# Shaping a minibinder against a bacterial carboxypeptidase

The target is D-alanyl-D-alanine carboxypeptidase from Vibrio ishigakensis, possibly a single domain of it, and the binder is a 74-residue miniprotein. All structures here are computed, so every effect on binding is a prediction rather than a measurement.

Target sequence: MDGGKTGYTENAGFSLVSSAVKGKMRLISVVMGTAGSQIRVNESRQLLNYGFRFFETLQVATKDEVIYEADVWQGNRDSVAVALEQDLFLTVPRTQAASLEQELELEPNLKAPIAKGQTIGKVIWSVDGREVKSSEVKSASDVEAGSLFKRLKDAFLLWLSVVLADIGRLFSGAS

Starting design: MSKSYIVEIEIYEDDDDEEWVILNLTINDDDDEKTYVLQGKYDDLIKPLKNDDDDEDEILLNLAQDFVDSVEEQ

Predicted structure:
């Protein structure tokens, strides 16, 4: 482990497990037990109140909240609700809260069957162009395979959409 | 045993050589899991916690505890 150190400091449920350096990034893992708020290494409550006074906490995700309806091919339904997987709160400087951005990245061309809770993509939250967190998103429901006719129709339409996209890129590339 | 707390801390430099700190706090309370993420500049989060005899590991543990305390006070 280059540039990192491994140590163990136990403070009634708090431990420093490891640290590592990767290029411009340092990754530090701290494992805390169930005693959470009872243990202090030193007294810094005044600094906590100062530091967080200039920050704003935003709930950006609620577990099971549906945020999108995604198209599904070859299913007994043509779409599925996309749900968030976790409750997520972001604490950022108040001056940067308005620059919070959310980007949904879904797997392309979702095909049945799809199970409830199946990961079908991810959401990325960024502040001022910097990614702060990403989280998987899941299907809110089951989508069963459709009838044979439906599956054949959808397979043809999907193939056609790919062909038309290729033709479009050809013309765009010529420009 | 009702709650567990896990904090991960990332420190990195951006393209302008500014250091940033990201804390990921996961709290599990029975069947309820919540994730809290704190992002801020190193100068805003770490430097105010430094004392003459503190090393970085102690500062990071105190920051993690302070974040947990901040979340628990809500």
């Amino acid at each position: 482990m280059d540039g990192g150190k491994t140590g163990y400091t136990e403070n009634a449920g708090f431990s420093l497990v490891s640290s590592a350096v990767k290029g411009k990034m340092r990754l530090i893992s701290v494992v805390m037990g169930t005693a959470g708020s009872q243990i202090r290494v030193n007294e810094s409550r005044q600094l906590l109140n100062y530091g967080f006074r200039f920050f704003e906490t935003l709930q950006v995700a609620t577990k099971d909240e549906v945020i999108y309806e995604a198209d599904v091919w070859q299913g007994n339904r043509d779409s599925v609700a996309v749900a968030l997987e976790q409750d997520l709160f972001l604490t950022v400087p108040r001056t940067q809260a308005a620059s919070l951005e959310q980007e949904l990245e879904l797997e392309p061309n979702l095909k049945a069957p799809i199970a409830k809770g199946q990961t079908i993509g991810k959401v990325i939250w960024s502040v001022d162009g910097r990614e702060v967190k990403s989280s998987e998103v899941k299907s809110a429901s089951d989508v069963e395979a459709g009838s044979l006719f439906k599956r054949l129709k959808d397979a043809f339409l999907l193939w056609l959409s790919v062909v038309l996209a290729d033709i479009g890129r050809l013309f765009s590339g010529a420009s | 045993m009702s709650k567990s707390y896990i904090v991960e801390i990332e420190i990195y430099e951006d393209d302008d050589d500014e250091e940033w700190v990201i804390l990921n706090l996961t709290i599990n309370d029975d069947d309820d899991e919540k994730t809290y993420v704190l992002q801020g500049k190193y100068d805003d989060l770490i430097k105010p916690l430094k004392n003459d005899d503190d090393d970085e590991d102690e500062i990071l543990l105190n920051l993690a505890q302070d974040f947990v305390d901040s979340v628990e006070e809500q």

The starting binder extends the target's sheet structure in two places. Its first strand forms backbone hydrogen bonds with target Lys24, Arg26, Ile28, Val30 and Met32, and its third with target Asp87, Phe89 and Thr91. Its second helix lies across target Ile28, Leu48 and Phe52 and makes salt bridges to target Arg26 and Arg40.

Each design modifies the incumbent, the best binder so far. Substitutions always refer to the binder.

## Design 1: Y5L/V7Q

This pair is predicted to weaken binding severely. In the incumbent, first-strand Tyr5 and Val7 form backbone hydrogen bonds with target Met32 and Val30, and Val7 also rests against Met32. The variant has no reliable modeled pose. Exchanging two good strand formers, one for a polar residue, may disrupt the pairing, but their effects cannot be separated.

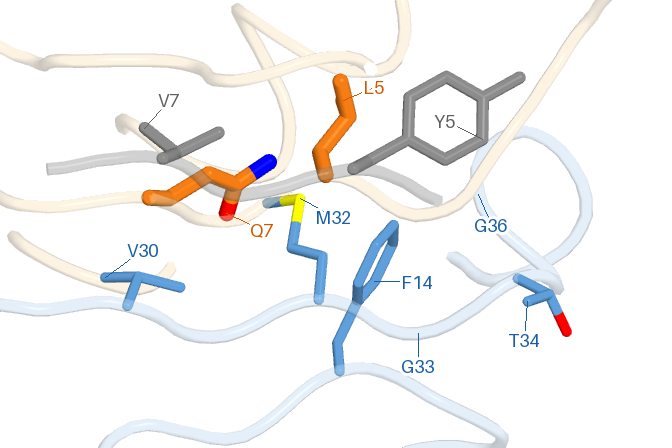
Y5L/V7Q laid onto the earlier pose near target Val30 and Met32, with old side chains gray, new ones orange and target residues blue. Throughout, dashed lines are the polar contacts of just the one model drawn; the text counts only contacts that most of the models share.

## Design 2: I6T/S70F

These substitutions are predicted to stabilize the complex. On the second helix, Ser70 meets only target Phe52, whereas Phe70 reaches Leu48 too. First-strand position 6 merely grazes the target as either residue. An aromatic ring covering a hydrophobic patch is the plausible explanation, though it is not tested alone. This becomes the incumbent.

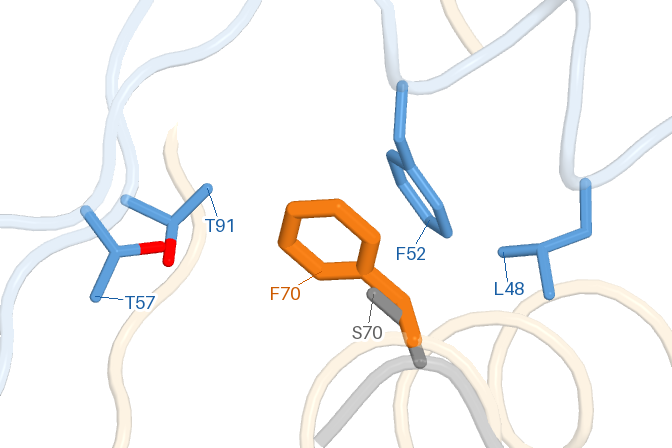
S70F with target Leu48, Phe52, Thr57 and Thr91.

## Design 3: W20L/F70S

This design is predicted to bind far worse. Restoring Ser70 gives up target Leu48 while keeping Phe52. On the second strand, Leu20 still touches target Arg130, as Trp20 does. Elsewhere one salt bridge appears and another disappears. The result fits a useful role for Phe70, but losing the large tryptophan could also matter.

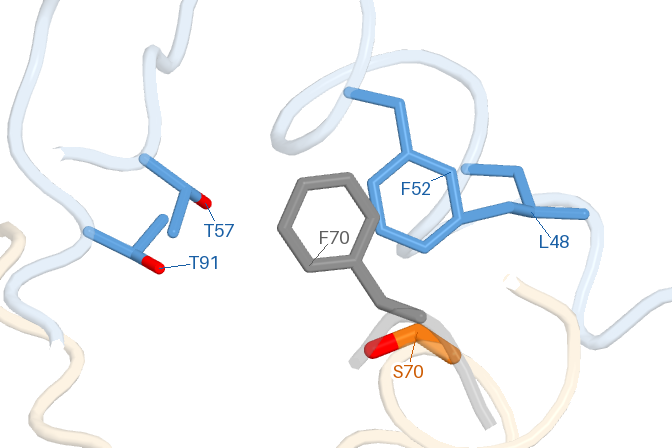
F70S with target Leu48, Phe52, Thr57 and Thr91.

## Design 4: Y36H

Y36H is expected to enhance affinity. Both rings lie against target Phe89 from the third strand. Elsewhere, binder Gln65 gains contact with target Ile39, while binder Phe70 loses target Leu48 and binder Asp57 loses its salt bridge to target Lys5. These shifts do not clearly explain the gain. His36 is carried forward.

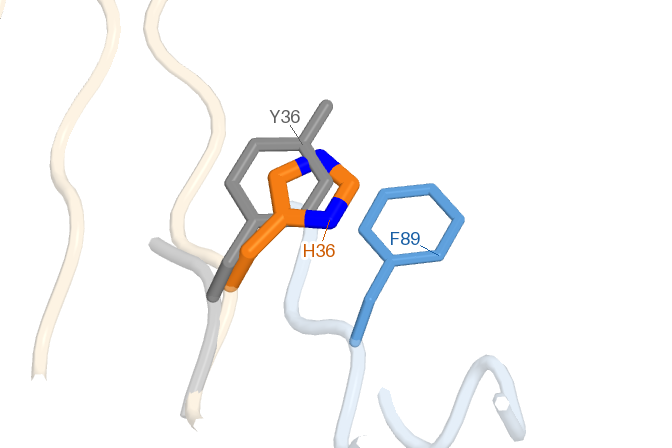
Y36H beside target Phe89.

## Design 5: D54H/D66M

Predicted binding is essentially unchanged. Loop position 54 has no persistent target contact as either residue. On the second helix, Asp66 now sits against target Leu48 and Phe52, while Met66 meets Leu47 and Tyr50 instead. Trading one set of hydrophobic neighbors for another may explain the tie. The incumbent stays.

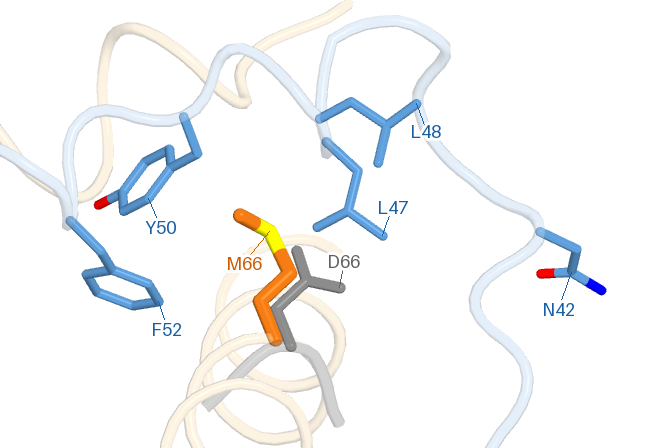
D66M with target Leu47, Leu48, Tyr50 and Phe52.

## Design 6: N62K

N62K is predicted to leave affinity about the same. Neither asparagine nor lysine at this second-helix position engages the target consistently, so the added charge appears to have no partner. The substitution is not kept.

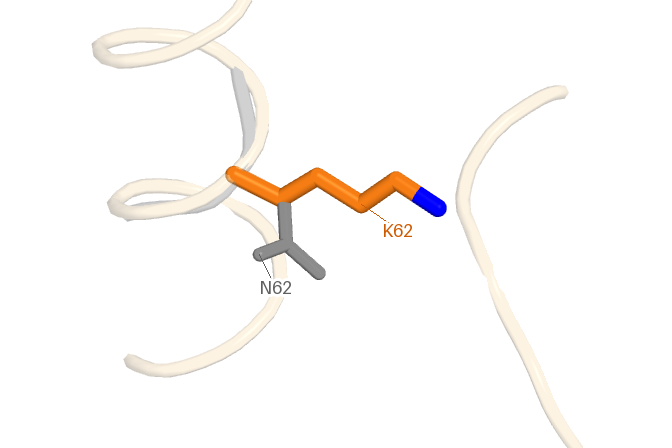
N62K with the old binder laid onto the new pose and no target residue close enough to draw.

## Design 7: D32H

No real change in binding is predicted for D32H. Third-strand Asp32 lies near the like-charged target Asp87, and His32 has no lasting target contact. However, the salt bridge from binder Lys34 to Asp87 also disappears, perhaps canceling the relief from repulsion. Asp32 remains.

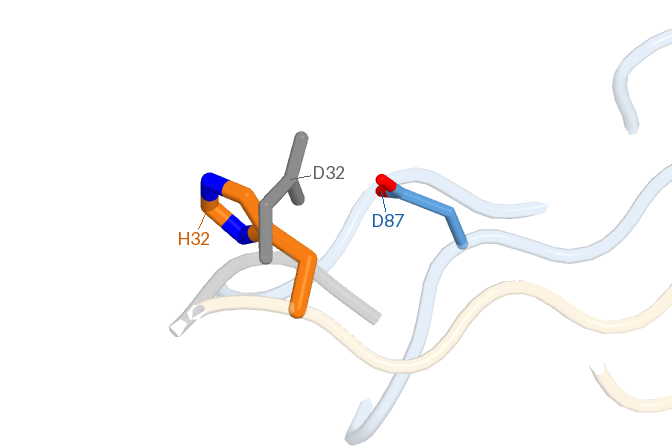
D32H near target Asp87.

## Design 8: Q39Y/N62K

Together these are predicted to strengthen binding. Third-strand Gln39 touches target Val132, while Tyr39 spreads across Val92, Val127, Arg130 and Val132 and keeps the backbone hydrogen bond to target Thr91. Lys62, previously an unengaged asparagine, only brushes target Ser44.

Because N62K alone is neutral on the same incumbent, tyrosine probably supplies the gain. Its broad ring suits a surface of valines and the long arm of an arginine. Both substitutions enter the incumbent.

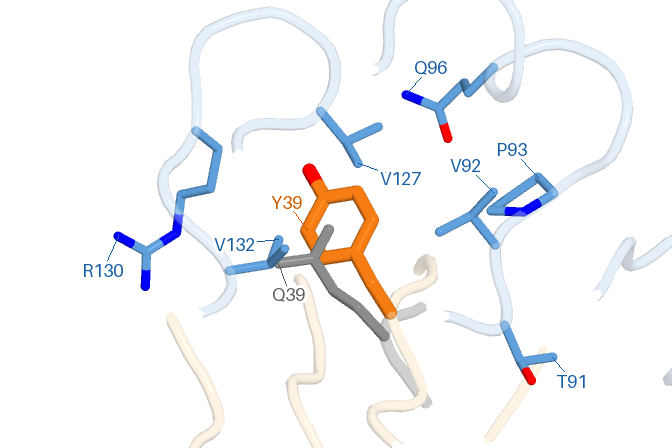
Q39Y among target Thr91, Val92, Val127, Arg130 and Val132.

## Design 9: H36N/L49E

This combination is predicted to destabilize the complex greatly. Third-strand His36 rests on target Phe89, and first-helix Leu49 lightly touches target Ser44. The variant cannot be placed with confidence, so its contacts are unknown. Removing the ring may be costly, as may charging a hydrophobic position that could support the binder's fold.

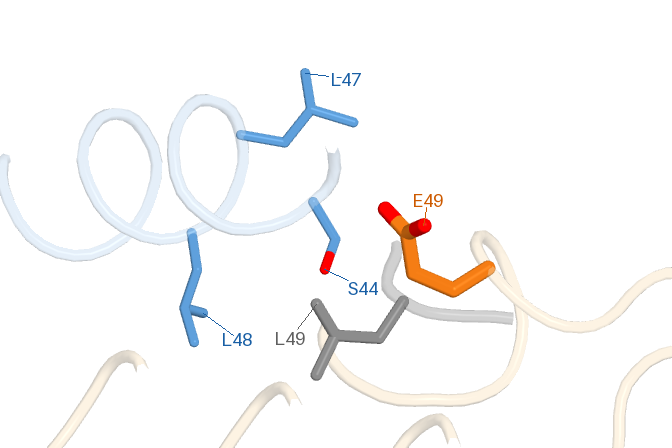
L49E laid onto the earlier pose near target Ser44, Leu47 and Leu48.

## Design 10: L60S

With L60S, expected affinity hardly moves. Second-helix Leu60 contacts target Ile28, and the smaller, polar serine still does. This contact apparently does not require hydrophobic bulk. The incumbent keeps leucine.

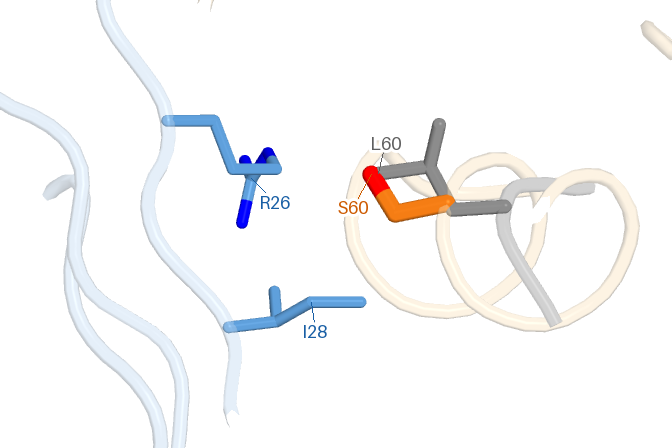
L60S with target Arg26 and Ile28.

## Design 11: E8Y/D66Y

The two tyrosines are expected to reduce affinity. First-strand Glu8 skims target Ile28 and Ser29, whereas Tyr8 lies against Leu27. Asp66 contacts target Ser44 and Arg45, while Tyr66 meets Glu43, Ser44 and Leu47 and hydrogen bonds to Glu43.

Binder Glu73 also loses its salt bridge to target Arg45. Disturbing that arginine's partners may outweigh the new contacts, although the earlier tie with Met66 suggests aspartate is not essential, and Tyr8 could be responsible.

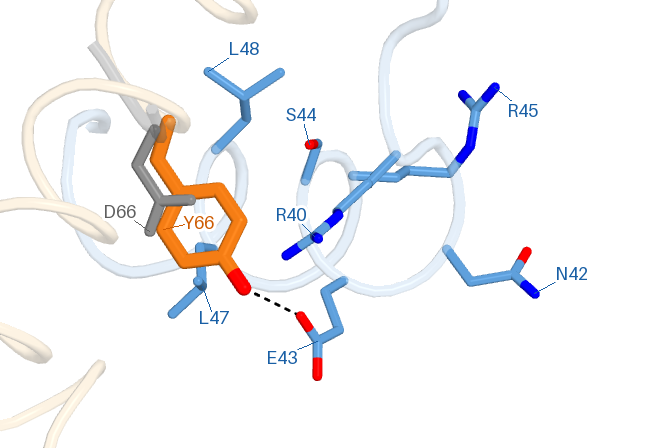
D66Y with target Glu43, Ser44, Arg45 and Leu47.

## Design 12: L38Q/D57Y

A large loss of affinity is predicted for this pair. Third-strand Leu38 nestles among target Phe52, Phe55 and Thr91, and second-helix Asp57 touches target Leu16. No dependable pose emerges for the variant. A polar amide would be poorly suited to the phenylalanine patch, but the bulky Tyr57 might also interfere.

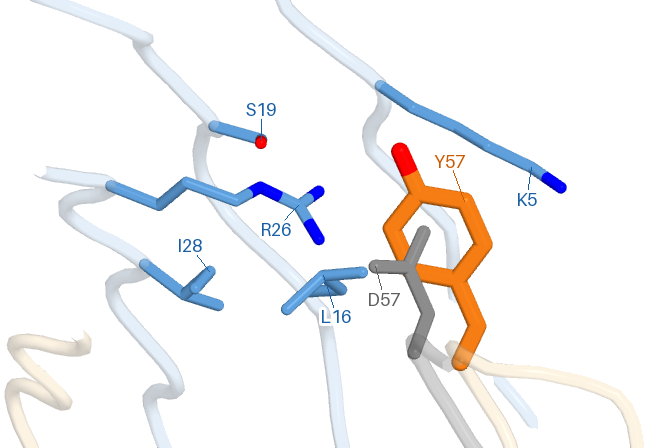
D57Y with target Lys5, Leu16, Arg26 and Ile28.

## Design 13: E56M

E56M is predicted to bind about as well as the incumbent. Second-helix Glu56 both touches target Arg26 and forms a salt bridge with it, while methionine retains only the touch. New hydrogen bonds from binder Lys3 to target Thr34 may compensate, or the bridge may contribute little. Glu56 stays.

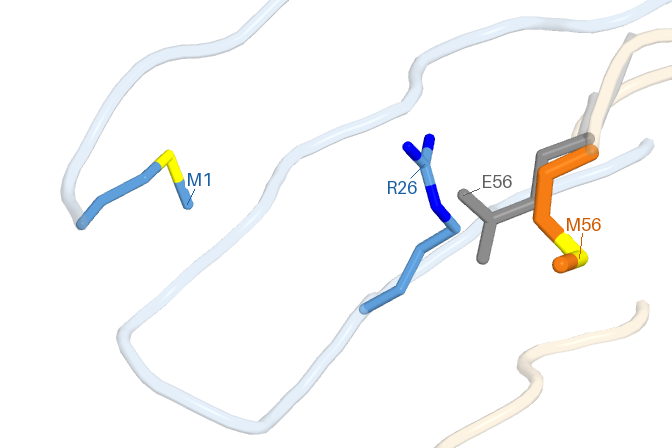
E56M with target Met1 and Arg26.

## Design 14: G40M

Methionine here is predicted to weaken binding. Third-strand Gly40 makes only glancing contact with target Phe55 and Pro93. Met40 settles against Phe55, but binder Leu45 loses that same partner and binder Tyr39 loses target Arg130. The added side chain seems to displace existing contacts, so glycine is retained.

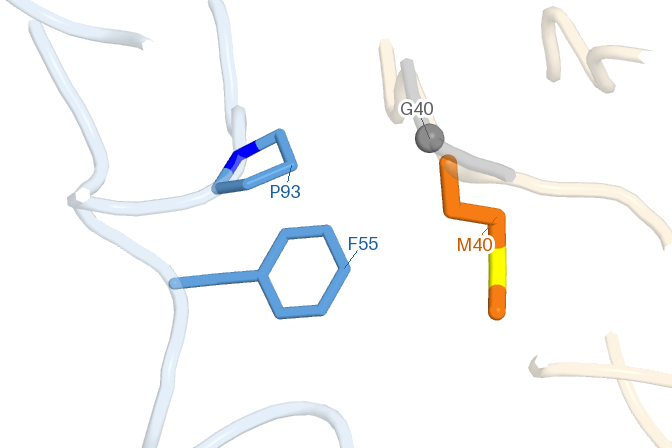
G40M beside target Phe55 and Pro93.

## Design 15: I9N

I9N has little predicted effect on the stability of the complex. First-strand Ile9 forms a backbone hydrogen bond with target Ile28, whereas Asn9 only skims target Met25 through Ile28. Binder Asp55 gains a salt bridge to target Lys5, which may offset this and other lost contacts. The substitution is not adopted.

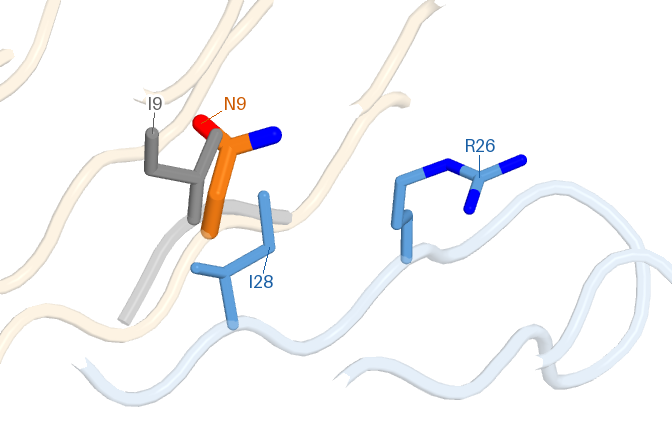
I9N with target Arg26 and Ile28.

## The resulting binder

The best overall is design 8, carrying I6T/Y36H/Q39Y/N62K/S70F. It is predicted to bind far better than the starting design, with a confidently modeled interface.

Final sequence: MSKSYTVEIEIYEDDDDEEWVILNLTINDDDDEKTHVLYGKYDDLIKPLKNDDDDEDEILLKLAQDFVDFVEEQ

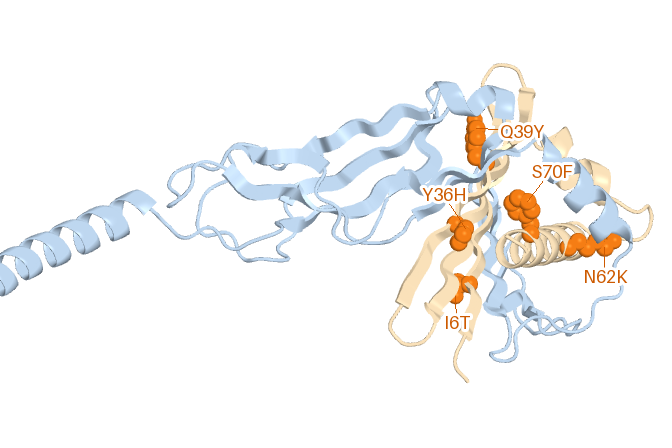
The final complex, with the target pale blue, the binder pale orange and side chains that differ from the start as orange spheres.

## What this target wants

The predictions favor a binder that pairs strands with both target segments, Ile28 to Met32 and Asp87 to Thr91. On the third strand they favor histidine over tyrosine at 36 beside target Phe89, an aromatic residue at 39 over the target's valines, and glycine over methionine at 40.

Evidence from paired substitutions is less certain, but supports Tyr5 and Val7, Trp20, hydrophobic Leu38 against target Phe52 and Phe55, and aromatic Phe70 against Phe52. Acidic binder residues 69 and 73 complement target Arg40 and Arg45, though neither is varied. Binder positions 9, 32, 56, 60 and 62 tolerate the replacements tried.

The models argue against putting polar residues into hydrophobic contacts on the pairing strands, as at 7 and 38, and against adding bulk that gains one contact by displacing others.